Side-chain replacements in a minibinder against a CENP-V/GFA domain-containing protein

The surface covered by the binder lay across strands and loops of a CENP-V/GFA domain-containing protein, where exposed aromatic and aliphatic side chains were mixed with charged and polar ones. The 94-residue binder met it mainly through helices 3 and 4. All structures were computed models, and all outcomes were predictions drawn from them, not measurements.

Target sequence: MVTRIARCRCGQLSATCTGDPVRVSVCHCRGCRRLTGGAFSAQARFPAEAVTLAGAFQTWERVGDSGRRAWFRWCPNCGATVMFVNEGYEDMPAIPIGAFADDDAPTPTLSIFEASKLPWVAVAGEGIEHFA

Starting binder: DKKEMYKLLKKYIKLTKKNLKYIKKEKGLENPMMLKLVKFLERMAKKEELSKEELQKISNALVYSDEYLDHQGINDDDFYSTSFKLKMIIFKMQ

A model of the two together, with the target as the first chain:
Amino acid sequence: MVTRIARCRCGQLSATCTGDPVRVSVCHCRGCRRLTGGAFSAQARFPAEAVTLAGAFQTWERVGDSGRRAWFRWCPNCGATVMFVNEGYEDMPAIPIGAFADDDAPTPTLSIFEASKLPWVAVAGEGIEHFA
Amino acid sequence: DKKEMYKLLKKYIKLTKKNLKYIKKEKGLENPMMLKLVKFLERMAKKEELSKEELQKISNALVYSDEYLDHQGINDDDFYSTSFKLKMIIFKMQ
Repeated sequence: MVTRIARCRCGQLSATCTGDPVRVSVCHCRGCRRLTGGAFSAQARFPAEAVTLAGAFQTWERVGDSGRRAWFRWCPNCGATVMFVNEGYEDMPAIPIGAFADDDAPTPTLSIFEASKLPWVAVAGEGIEHFA
Repeated sequence: DKKEMYKLLKKYIKLTKKNLKYIKKEKGLENPMMLKLVKFLERMAKKEELSKEELQKISNALVYSDEYLDHQGINDDDFYSTSFKLKMIIFKMQ
């Protein structure tokens, strides 16, 4: 059984994740790029019972284009998001894989909206399904 | 449960097609990737059994399809609930 710890930049907010993720995805859509401030979003989803939060966090509610909500748990000391959940999928929290800083971040199985991908970005690796 | 997975898959396909018809009617949009994915899911629904690789590809198709419909502003609770249940059964079968 594998245990991974995701941490915010300052380290006070953490998520301990046990076992295999349900899935790991990369999204290149413009909304995800704005959300993260990076070239794309990349997140691993785990069963809720596999995730334990520690530390202080604030919650930001995002309302999507369909009106469906997501709740982002972020560190009030350094600003980094460690976990988020989607309306209707609360049993399946998502962890930004970059928060697994011990070089044990899980690898993606899919990369979606690549038609919106920045031209210098490539998602490489075996077993990754690519969607335009 | 294998029977429940196929039941949910067939329901998911039906709901997806309904929402794609709505998008085409209301916005004049037709997404070629979604057309391919519906055909793929229909082929999977006709098989007597599915490999681990096929189950993973179904799960990936659901993720893309859900995000596309969300981007189009589709607020169909039955669709998203069916997708979630199907993803969970597939995860447990692996």

Each mutant was made from the best design so far, called the parent, and its replacements were carried forward only if it came out ahead.

The N60→T, V63→Q, Y80→I mutant came out far behind in the prediction. In the parent, N60 on helix 3 lay against target L110 and F131 and hydrogen-bonded to E129, while V63 touched target R23 and L110. Y80 on helix 4 engaged target R68 and Y89. The mutant could not be placed reliably, so its contacts offered no explanation.

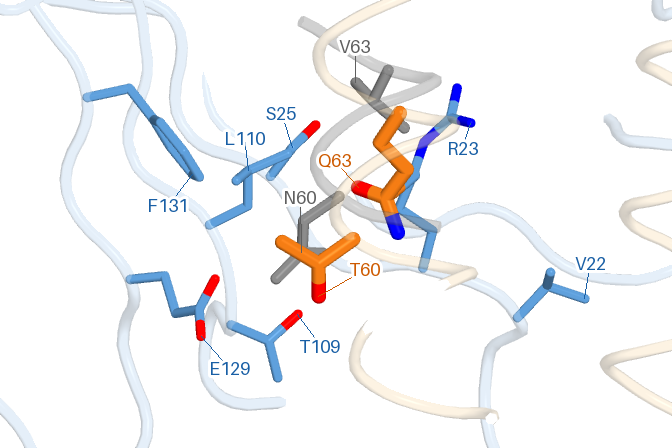
N60→T and V63→Q near target R23, L110, E129 and F131, with old side chains gray, new ones orange and target residues blue. Each close-up shows one of several predicted models, with close polar atoms joined by dashes; the text follows the consensus of the predictions, so the two can differ.

With K57→H and Y64→L, predicted binding was weaker. On helix 3, H57 gained packing against target E129, but L64 lost the tyrosine's contact with target F113. Binder L37 and N60 also came away from target F131, suggesting that poorer coverage of this aromatic patch was the cost.

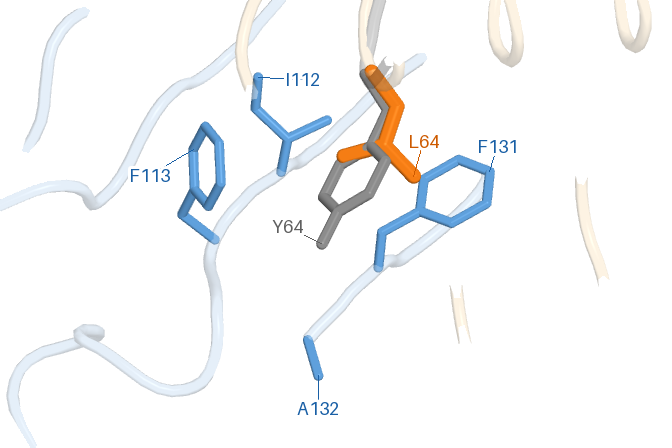
Y64→L beside target I112, F113 and F131.

Combining A61→L, Y80→Q and F91→D weakened predicted binding greatly. L61 reached target F131 as binder L37 left it, and Q80 lost the backbone hydrogen bond to target Y89. Near the end of helix 4, D91 kept target V22 but lost P47. A carboxylate on that nonpolar surface was a plausible liability, although it was not tested alone.

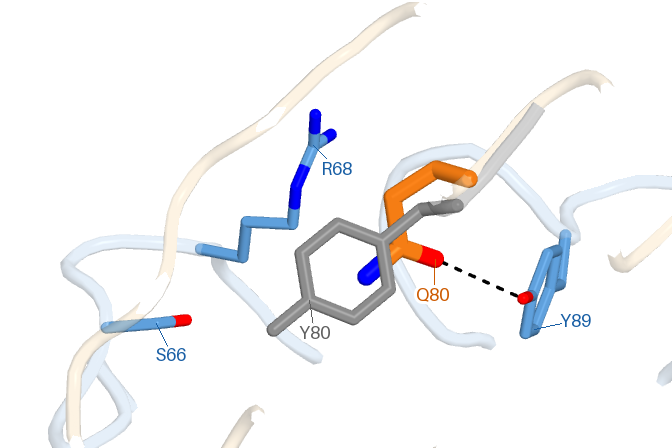
Y80→Q with target S66, R68 and Y89.

The M33→H, Y64→T, I74→N mutant was predicted to bind about as well as the parent. Position 33 moved from target F131 to A132, and loop position 74 remained peripheral. T64 lost target F113, as L64 had, so that loss was not always costly. New contacts from binder Q56 and N60 to target T109 may have compensated.

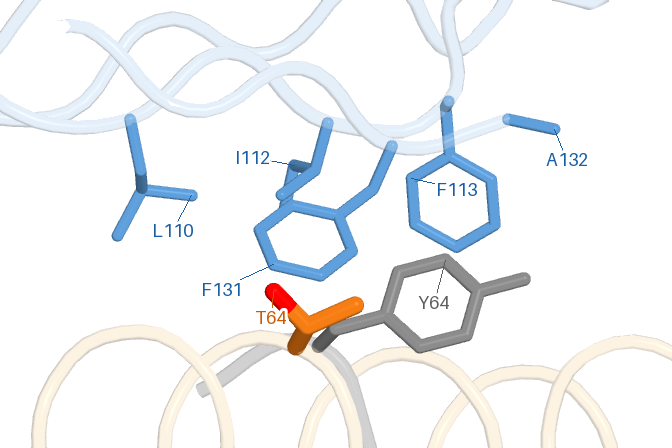
Y64→T near target I112, F113 and F131.

L37→R, Y80→A and F84→L together left the prediction essentially unchanged. R37 still lay on target F131, A80 only grazed target R68 and Y89, and L84 lost target M92. Binder Q56 and N60 again gained contacts with target T109. In this setting, neither aromatic ring appeared essential.

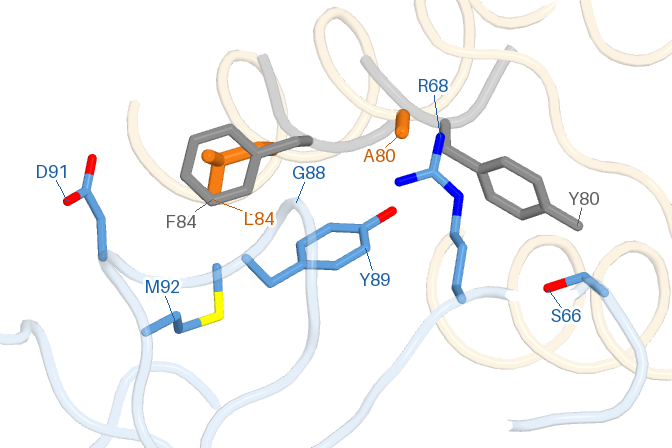
F84→L and Y80→A facing target R68, Y89 and M92.

The M33→E, F84→Q mutant came out ahead in the prediction and became the parent. On helix 2, E33 exchanged target F131 for packing and a backbone hydrogen bond at A132. Q84 kept target Y89 but lost M92. The new bond, or a polar amide beside the target's acidic loop, may have outweighed the lost packing.

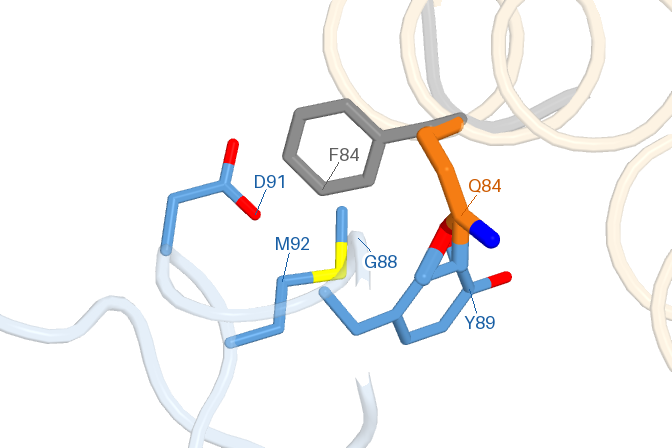
F84→Q beside target G88, Y89, D91 and M92.

Adding V63→T, H71→Q and F91→H strengthened predicted binding, and all three were kept. Threonine, shaped like valine but bearing a hydroxyl, preserved packing on target R23 and L110 and added a hydrogen bond to R23. Q71 retained target F113 but not C29, and H91 traded target P21 and P47 for D20 while staying on V22. The bond from T63 was a likely contributor, though its share was not isolated.

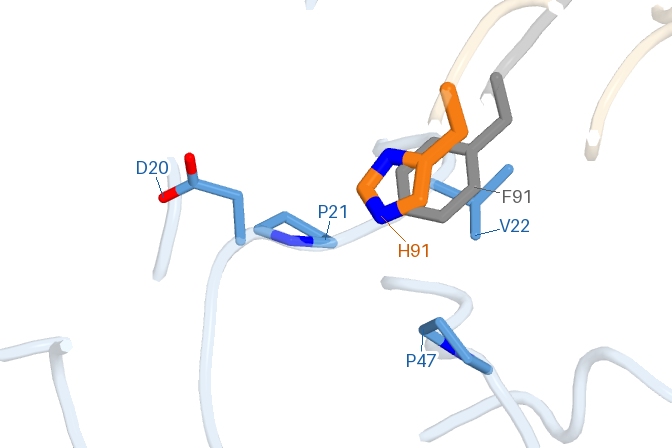
F91→H among target D20, P21, V22 and P47.

Predicted binding was much weaker with D66→M, G73→Y and Q84→K. In the current parent, Q84 hydrogen-bonded to the target backbone at G88, E90 and D91 and packed against Y89, D91 and M92. K84 kept the packing but exchanged those bonds for a salt bridge to target D91. M66 lost the hydrogen bond to target Y89, and Y73 reached target D65. The new contacts apparently failed to make up for the lost bonds.

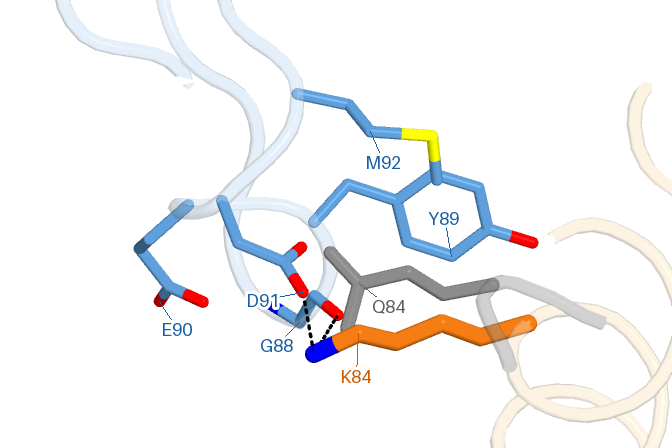
Q84→K at the target loop from G88 to M92.

K87→M alone came out ahead in the prediction and was carried forward. The lysine on helix 4 had held a positive charge close to target R23. Methionine, similarly long but neutral, packed against that arginine and kept target M92. Relief of repulsion and added packing were the likely causes, although distant contacts also shifted, with binder E33 and L37 settling on target F131.

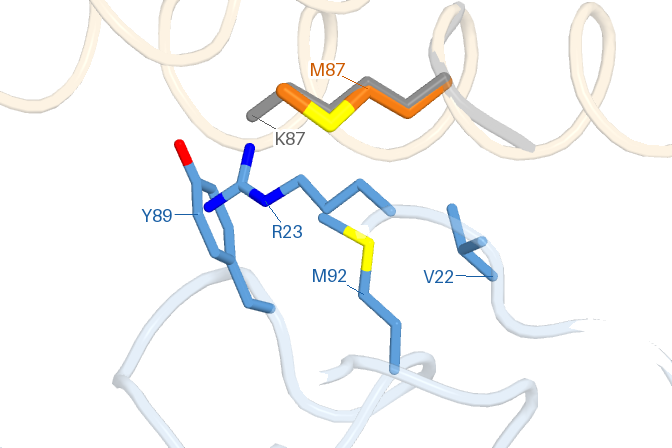
K87→M near target R23 and M92.

G73→S made little difference to predicted binding. This loop glycine had only brushed target S66, and serine made fuller contact, perhaps too peripheral to matter.

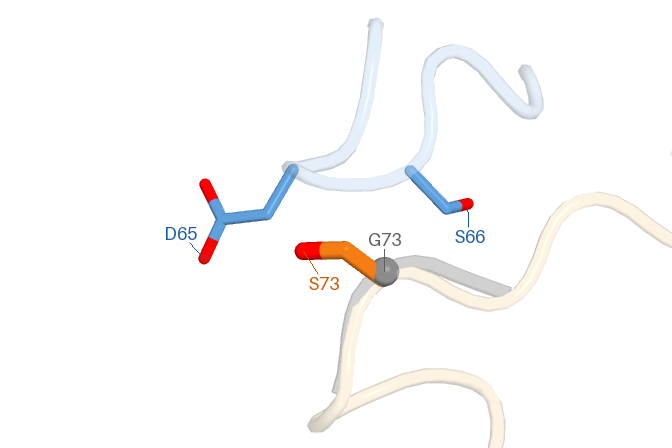
G73→S beside target D65 and S66.

The T63→V, Q84→Y mutant fell behind in the prediction. V63 kept its packing but could not hydrogen-bond to target R23. Y84 rested on target Y89 and M92 without the glutamine's bonds to the loop backbone. Since most packing survived, the result suggested that hydrogen bonding mattered at one or both positions.

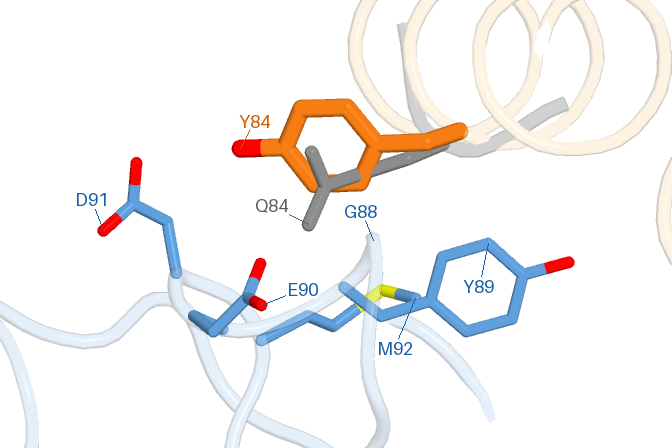
Q84→Y with target G88 through M92.

With D70→E and D77→E, the prediction stayed roughly level. The longer E70 added a hydrogen bond to the backbone of target S66 and a salt bridge to target R68, while E77 no longer sat near the like charge of target E87. These contacts looked favorable and did not explain the absence of a gain.

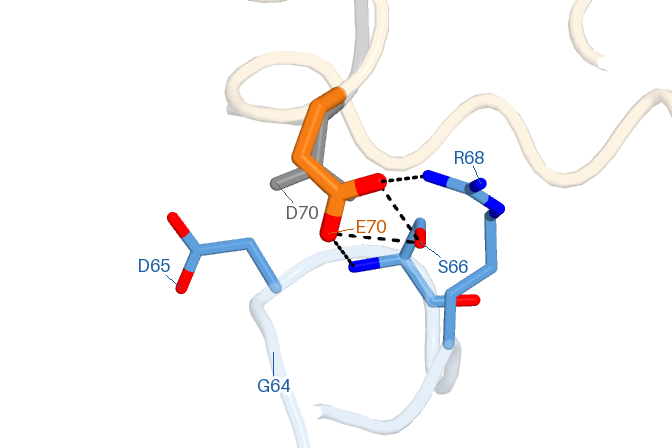
D70→E near target G64, D65, S66 and R68.

T63→S with E67→R gave about the same predicted binding as the parent. S63 lost target L110 but kept the bond to R23, consistent with the hydroxyl being the useful feature. R67 lay on target I112 and F113 as glutamate had, suggesting that this position used its aliphatic stem more than its charge.

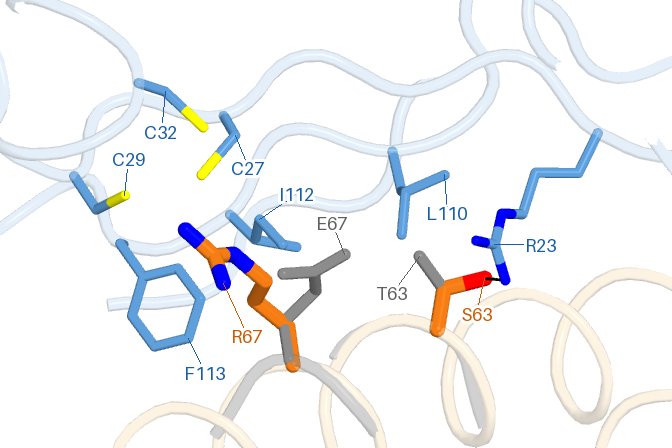
E67→R and T63→S facing target R23, L110, I112 and F113.

E33→G had no appreciable effect on the prediction. Removing the side chain ended its contact with target F131, and binder L37 also disengaged from that ring. Helix 2 therefore seemed to contribute little at the interface.

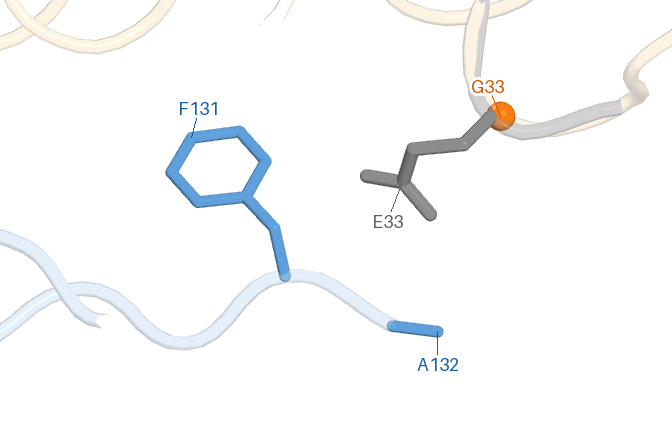
E33→G beside target F131 and A132.

The P32→A, K57→R, S65→I mutant was about even with the parent in the prediction. Binder positions 32 and 65 made no persistent target contact before or after. R57 formed a salt bridge with target E129, and Y64 bonded to the backbone of target A132, but binder Y68 left target F113. These changes may have offset one another.

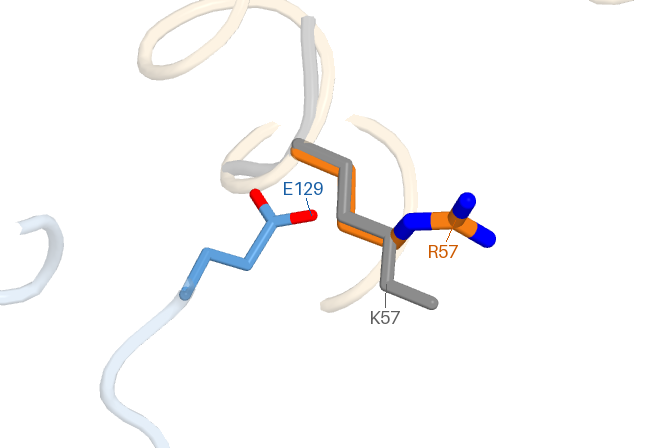
K57→R opposite target E129.

D70→E by itself left predicted binding much as it was. The glutamate lost the aspartate's hydrogen bond to target S66 and only skimmed that loop. Having neither gained from added bonds earlier nor suffered from this loss, the position appeared permissive.

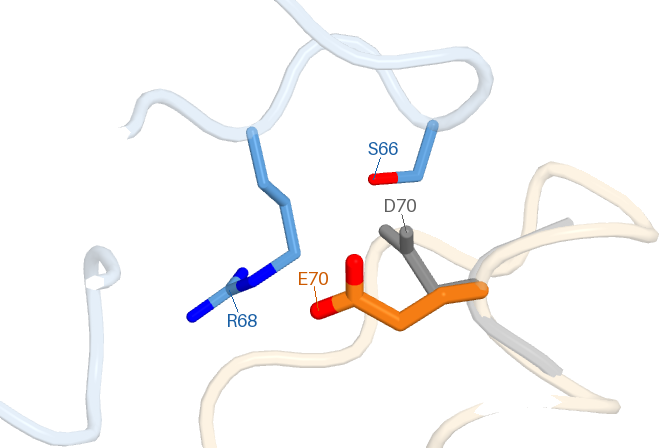
D70→E with target S66 and R68.

Pairing Y64→F with S83→W weakened predicted binding. F64 retained packing on target I112, F113 and F131. On helix 4, the bulky W83 reached target R23, Y89 and M92, while binder T63 lost its hydrogen bond to R23. Tryptophan may have disturbed the arginine, but a role for the missing tyrosine hydroxyl could not be excluded.

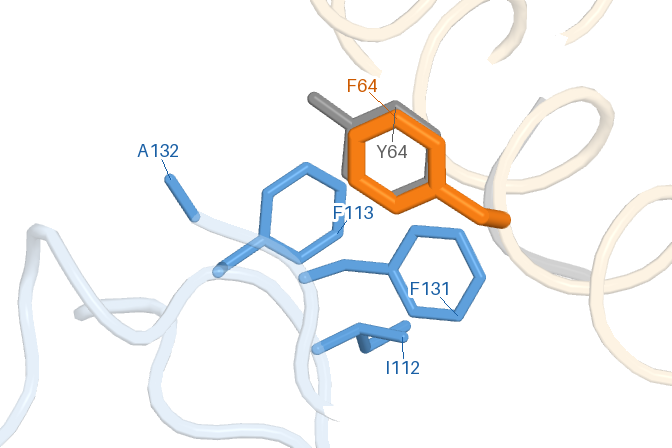
Y64→F among target I112, F113, F131 and A132.

The best design was the parent established by K87→M, which also carried M33→E, V63→T, H71→Q, F84→Q and F91→H. It came out far ahead of the starting binder in the prediction, with a confidently modeled interface.

Final binder: DKKEMYKLLKKYIKLTKKNLKYIKKEKGLENPEMLKLVKFLERMAKKEELSKEELQKISNALTYSDEYLDQQGINDDDFYSTSQKLMMIIHKMQ

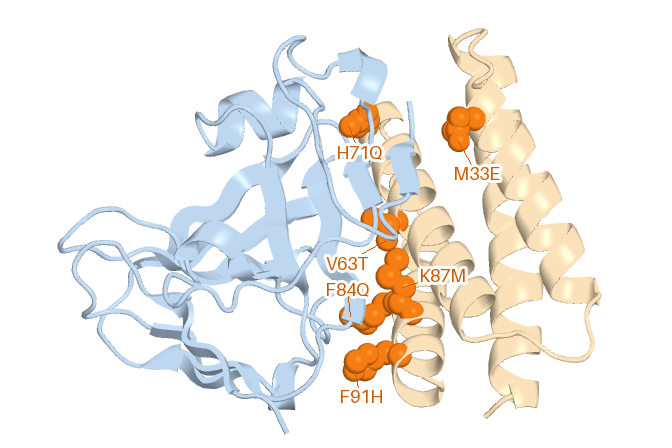
The final complex, with the target pale blue, the binder pale orange and side chains that differ from the start as orange spheres.

Overall, the predictions favored side chains on helices 3 and 4 that combined packing with hydrogen bonding. Around target R23, they favored a neutral, flexible methionine at binder position 87, the only gain isolated by a single replacement, and apparently a small hydroxyl side chain at 63. Glutamine at 84 suited the backbone of the target loop from G88 to M92, with binder D66 bonding to its Y89. Binder N60 and Y64 covered the target patch of L110, I112, F113 and F131, and H91 rested on target V22. Binder positions 33, 67 and 70 tolerated change. The predictions argued against a positive charge at 87 and, less certainly because replacements came together, against lysine or tyrosine at 84, aspartate at 91, tryptophan at 83, and giving up the hydrogen bonds made by binder N60, T63 and D66.